Q: A tryptophan near the target's C-terminus stands out at this site. The target is a phosphoribosyltransferase domain-containing protein from Phascolarctobacterium succinatutens: MPTDVLYSALLLYKYEGVFKDALHKIKFEGEAGWLPLLREEAELALPAAKMRWLQQFDLITCVPTASERRKQRGFDVPQELFAGLLEGRSVGMEVLLERVRHTQPLYELKPEERKQELAGCFALLPHAKVRGNHVLLCDDIYTTGSTLAEAAQVLLDAGAARVSALALCAAQANWE

The starting design is a 63-residue minibinder: MKKREIDFIIIKRKPNGTQEVYKIKIDINGDKVDVKIYDKKGKLIKELTFKNKEDVLDIIFLL

Co-folded model of the target and the binder:
Amino acid sequence: MPTDVLYSALLLYKYEGVFKDALHKIKFEGEAGWLPLLREEAELALPAAKMRWLQQFDLITCVPTASERRKQRGFDVPQELFAGLLEGRSVGMEVLLERVRHTQPLYELKPEERKQELAGCFALLPHAKVRGNHVLLCDDIYTTGSTLAEAAQVLLDAGAARVSALALCAAQANWE
Amino acid sequence: MKKREIDFIIIKRKPNGTQEVYKIKIDINGDKVDVKIYDKKGKLIKELTFKNKEDVLDIIFLL
């Protein structure tokens, strides 16, 4: 029940084929040239005419990068994927959370182990003001929702009224 | 041929506090947009046809 904390979530594509290959190349091989393709696919799945859906969110943020090496590349993948979603809005993408602890690779862990590993790994930044807001939390890959649930709980504990999520891809188990 | 298939999942909290999971398949073929909506167990619960994809998105968020 990791997603029990979320008000809503939108999962756009299966994590397979070209999406899986492109995300792997971006995240682990530093091939940022794939970002425009994935950004275009996200925009096609969420046409700009969906301004009504976006208007419900007072704040938009991303799950913090899991490693310092992603920051060494000079970008956050979820931020780059969804930057175009915000064009024409008064509310931009903001940094509200930080990752305060490194975790071991989650894909090798059982669901219960993932929850333990993620516990306490995110903290709200001192300047973040989330009380009473509906926050959209963006990520690149959704597996069981444990990472999103942990980040969302931090926002809710800080007084956010609602937290919703958007992910480019969801692992195969979510589609079966 | 100009076919496009879009598959996505919506998780939505209902007013009674429960969460519903919908699996959405959208087939865009020229001017026609066919939408199939399945529950979390894979049962088809709704099938619709539209002339533009903007109309589809309104329905999805009303579920």

How do they meet?

A: Structures and effects alike come from computational prediction, not measurement. The binder's first strand pairs with the backbone of target Y7, A9 and L11. Its second strand reaches the target's tryptophan, W175, and its helix meets target R52 and W53.

Q: What does R4F+I11T do to the binder?

A: Both mutations are in the first strand. R4 forms a salt bridge with target E41, hydrogen-bonds to Y13 and touches L44, while I11 pairs with and rests against target A9. The candidate is predicted to bind more weakly. It has no reliable modelled placement, and neither mutation can be blamed alone.

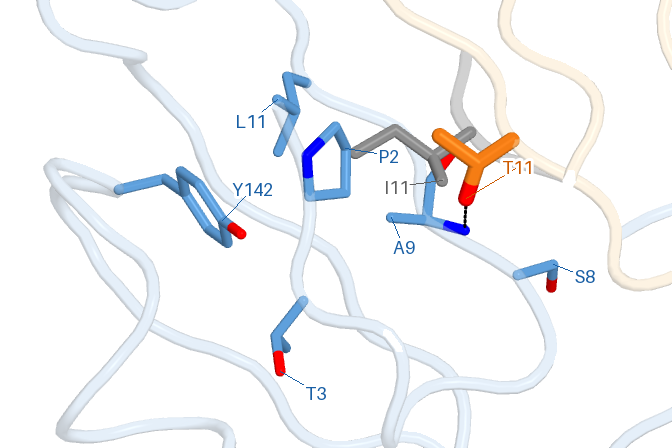
I11T near target A9 and L11, with the old side chain gray, the new one orange and target residues blue. Only one of the repeated predictions is pictured each time, with dashes for its possible hydrogen bonds; the description keeps to bonds found in a majority of the models.

Q: And I11T+K23R?

A: I11 sits against target A9, and K23, in the second strand, hydrogen-bonds to the backbone of target W175 and E176. This pair is also expected to hurt, so the start remains the current lead. Placement is again uncertain. The shared I11T is a suspect, though it is not isolated.

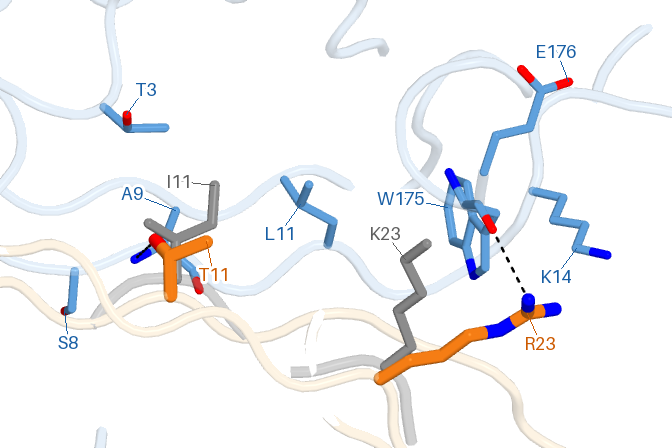
I11T+K23R with target A9, W175 and E176.

Q: What about K2P?

A: K2 lies in a loop without lasting target contact. Predicted binding is about the same, and the mutation is dropped. Proline makes no lasting contact either.

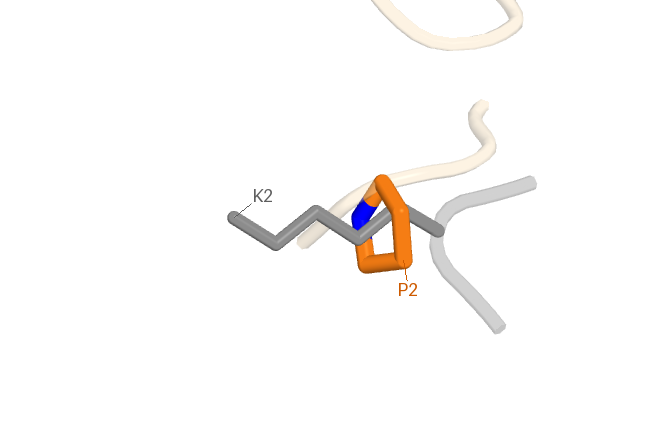
K2P, with no target residue near enough to draw.

Q: How does R4H+E54I fare?

A: R4 meets target Y13, E41 and L44, whereas E54, in the helix, has no steady partner. Little change is expected, and the current lead stays. Neither new residue engages the target, which suggests that R4's contacts are dispensable, unless shifts along the helix compensate.

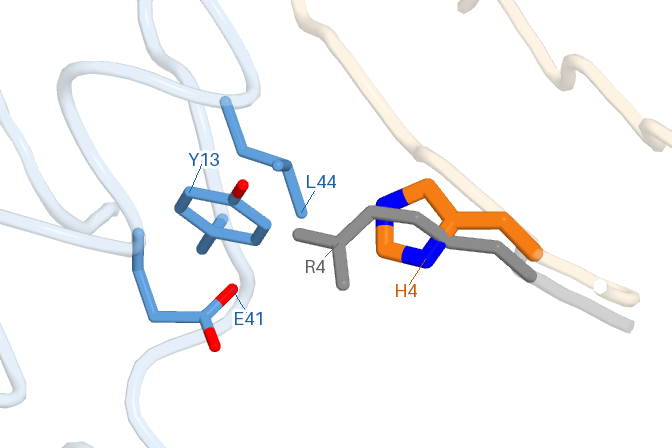
R4H beside target Y13, E41 and L44.

Q: What happens with I6M?

A: I6, in the first strand, only grazes target L44. The candidate is predicted to bind more tightly and becomes the current lead. Methionine has no steady contact here, but binder F8 gains target A45 and binder Q19 gains target D4, so the benefit may be indirect.

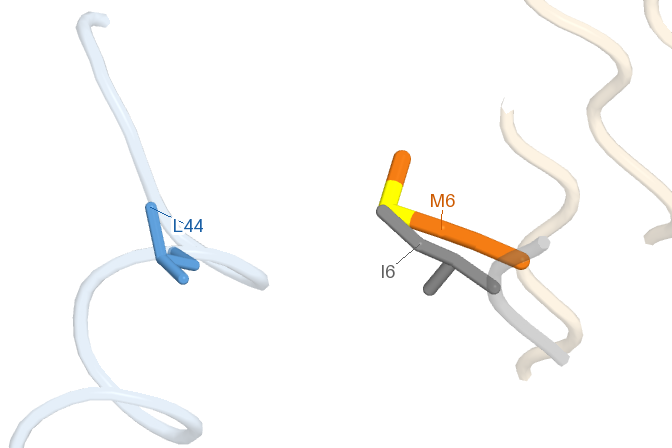
I6M beside target L44.

Q: And D58Q, in the helix?

A: D58 forms a salt bridge with target R52. The mutation is expected to hurt badly. Glutamine merely brushes that arginine, and losing the complementary negative charge is the likely cost.

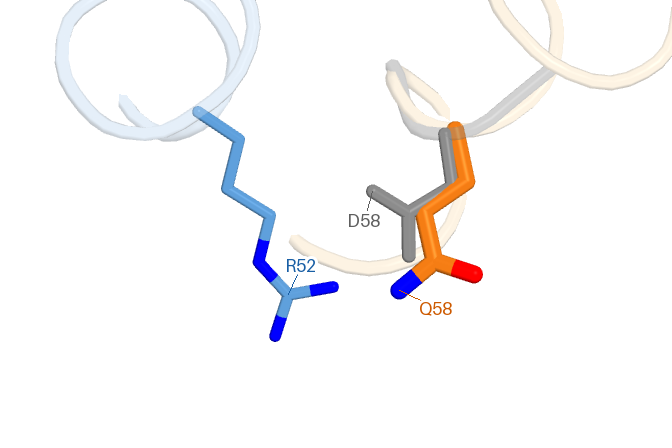
D58Q beside target R52.

Q: What does K23G do?

A: In the current lead, K23 hydrogen-bonds to the backbone of target W175. Far weaker binding is predicted. Glycine loses that bond, and although binder V21 picks up W175, binder D7 and I9 lose their packing against target W175 and N174, respectively. Glycine's flexibility may also loosen the strand.

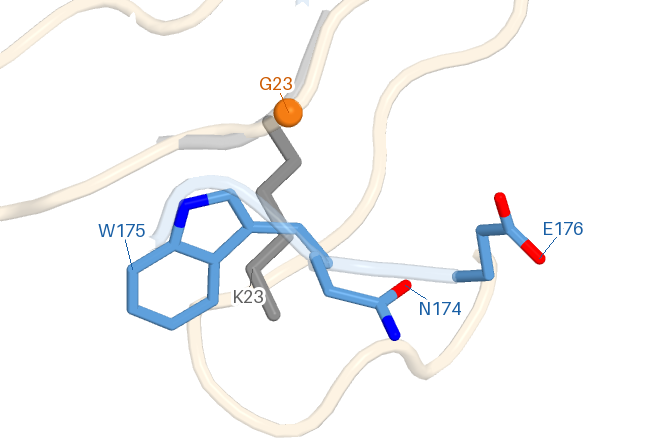
K23G near target N174, W175 and E176.

Q: How about F8Q+V21I?

A: F8, in the first strand, lies against target L10, L12 and A45, while V21, in the second, has no regular partner. The pair is expected to help, and both join the current lead. Q8 keeps only target L12, and I21 stays unengaged. The contacts do not explain the gain or show which mutation earns it.

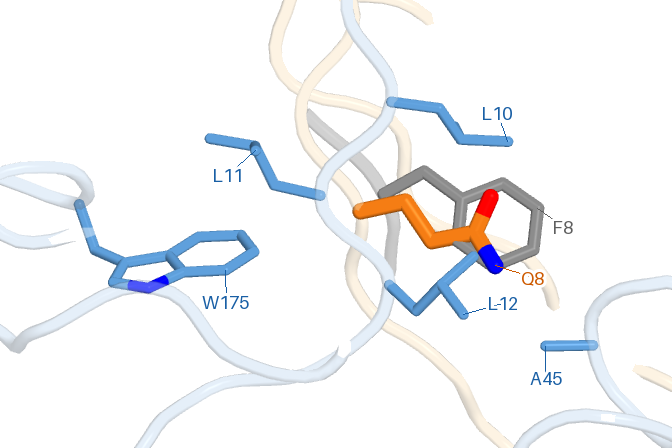
F8Q among target L10, L12 and A45.

Q: What comes of I11S?

A: I11 still pairs with and leans on target A9. The candidate is predicted to bind more weakly. Serine keeps the pairing, adds a hydrogen bond to the backbone of A9 and touches target P2, but these apparently cannot replace isoleucine's nonpolar bulk.

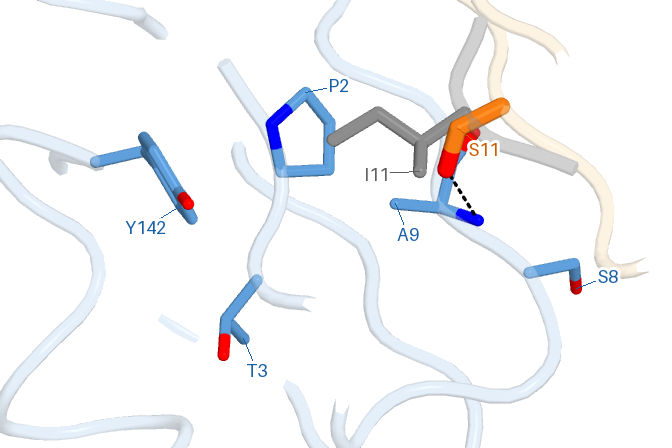
I11S near target P2 and A9.

Q: And L57F?

A: L57, in the helix, touches target P47 and M51. Expected binding hardly moves, so leucine stays. Phenylalanine keeps P47 and exchanges M51 for target A45, plausibly an even trade.

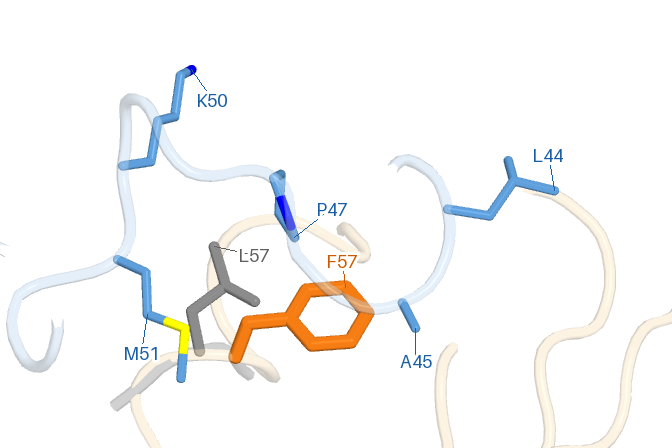
L57F near target A45, P47 and M51.

Q: What about a charge, with I11E?

A: I11 offers target A9 a hydrocarbon surface alongside the backbone pairing. This mutation is expected to hurt greatly. Glutamate retains both contacts and hydrogen-bonds to target Y142, while binder D7 loses target K14. Partly burying a charge is probably costly, in keeping with the serine and threonine candidates.

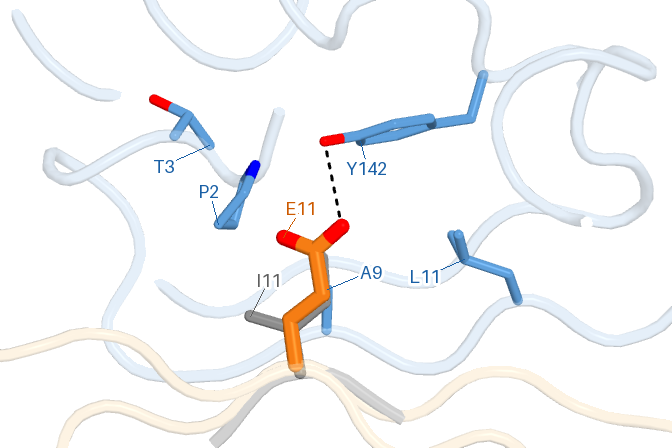
I11E near target A9, L11 and Y142.

Q: How does Q8Y+D58V turn out?

A: Q8 touches target L12, and D58 lies against target R52. The candidate is predicted to bind much more weakly. Tyrosine reaches target L10, L12 and A45, but valine loses R52. Given D58Q, the missing acid is the likelier cause, although tyrosine may contribute.

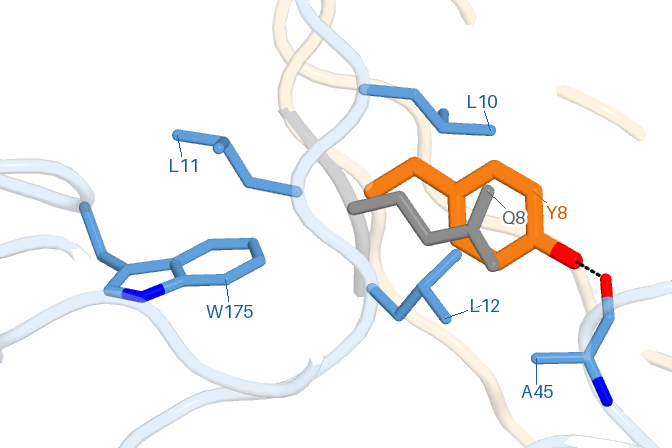
Q8Y among target L10, L12 and A45.

Q: What does G42Y do?

A: G42 sits in a loop with no steady hold on the target. Tighter binding is predicted, making this the current lead. Tyrosine settles against target W175 and hydrogen-bonds to its backbone, while binder K23 gains a bond to the backbone of target E176. Together they probably secure the target's C-terminus.

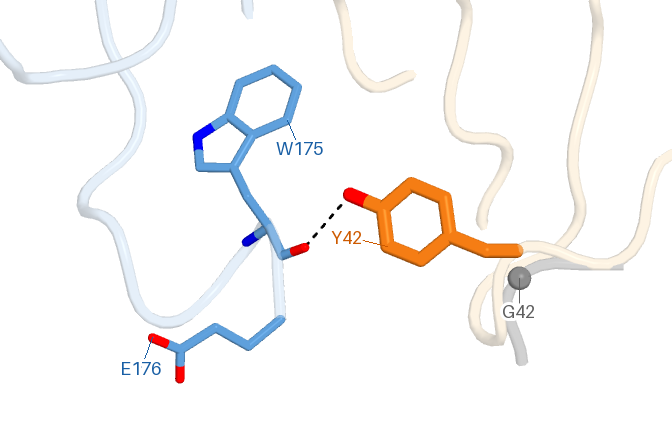
G42Y beside target W175 and E176.

Q: And L57F on this background?

A: Here L57 touches just target M51. Again the predicted effect is neutral, and leucine stays. The ring reaches target A45, P47 and M51, so wider contact alone seems to offer little here.

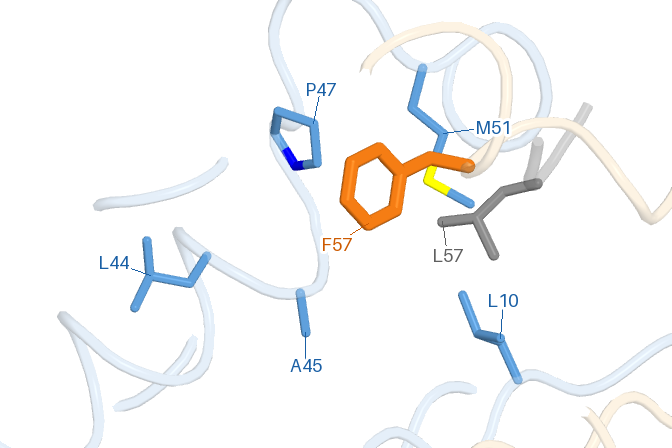
L57F with target A45, P47 and M51.

Q: What about I10S?

A: I10, in the first strand, rests against target L10. The mutation is expected to hurt. Serine only skims target A9, and binder M6, D7 and R13 lose contacts with target Y13, K14 and L6, respectively. Removing nonpolar packing may unsettle the whole strand.

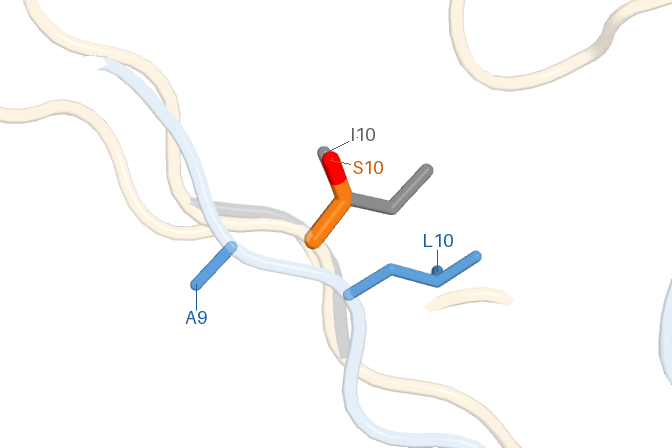
I10S beside target A9 and L10.

Q: How does D58E compare?

A: D58 now lies against target R52 and hydrogen-bonds to the backbone of R52 and W53. Predicted binding is essentially unchanged, so aspartate stays. Glutamate forms a salt bridge with R52, suggesting that charge matters more than length.

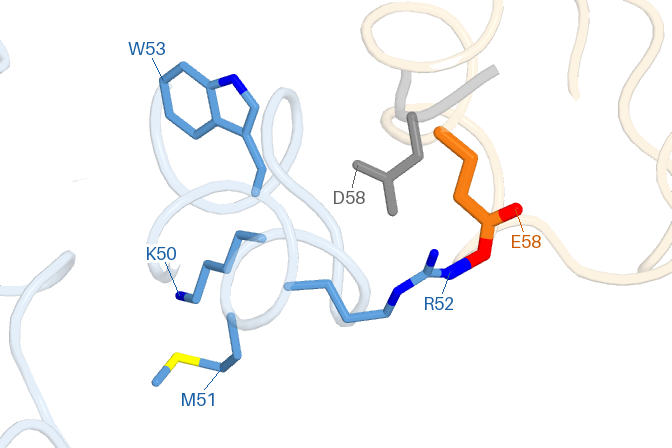
D58E near target R52 and W53.

Q: Which design is best overall?

A: It carries I6M+F8Q+V21I+G42Y, has a confidently modelled interface and is predicted to bind far more tightly than the start: MKKREMDQIIIKRKPNGTQEIYKIKIDINGDKVDVKIYDKKYKLIKELTFKNKEDVLDIIFLL

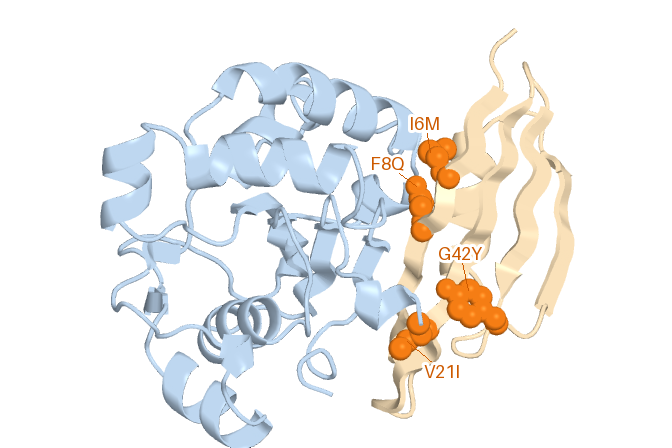
The final complex, with the target pale blue, the binder pale orange and side chains that differ from the start as orange spheres.

Q: What does this target want from a binder?

A: The predictions favor a strand in which binder I9, I11 and R13 pair with target L11, A9 and Y7, with nonpolar side chains at binder positions 10 and 11. They favor an acid at binder position 58, facing target R52, and binder K23 and Y42 holding target W175 and E176 through backbone hydrogen bonds and aromatic packing. M6 and the Q8 and I21 pair are also favored in the binder, for less clear reasons.

They disfavor serine at binder position 10, polar or charged residues at 11, glycine at 23 and a neutral residue at 58. Extra bulk at 57 brings no expected gain, and new hydrogen bonds at 11 do not appear to make up for losing isoleucine.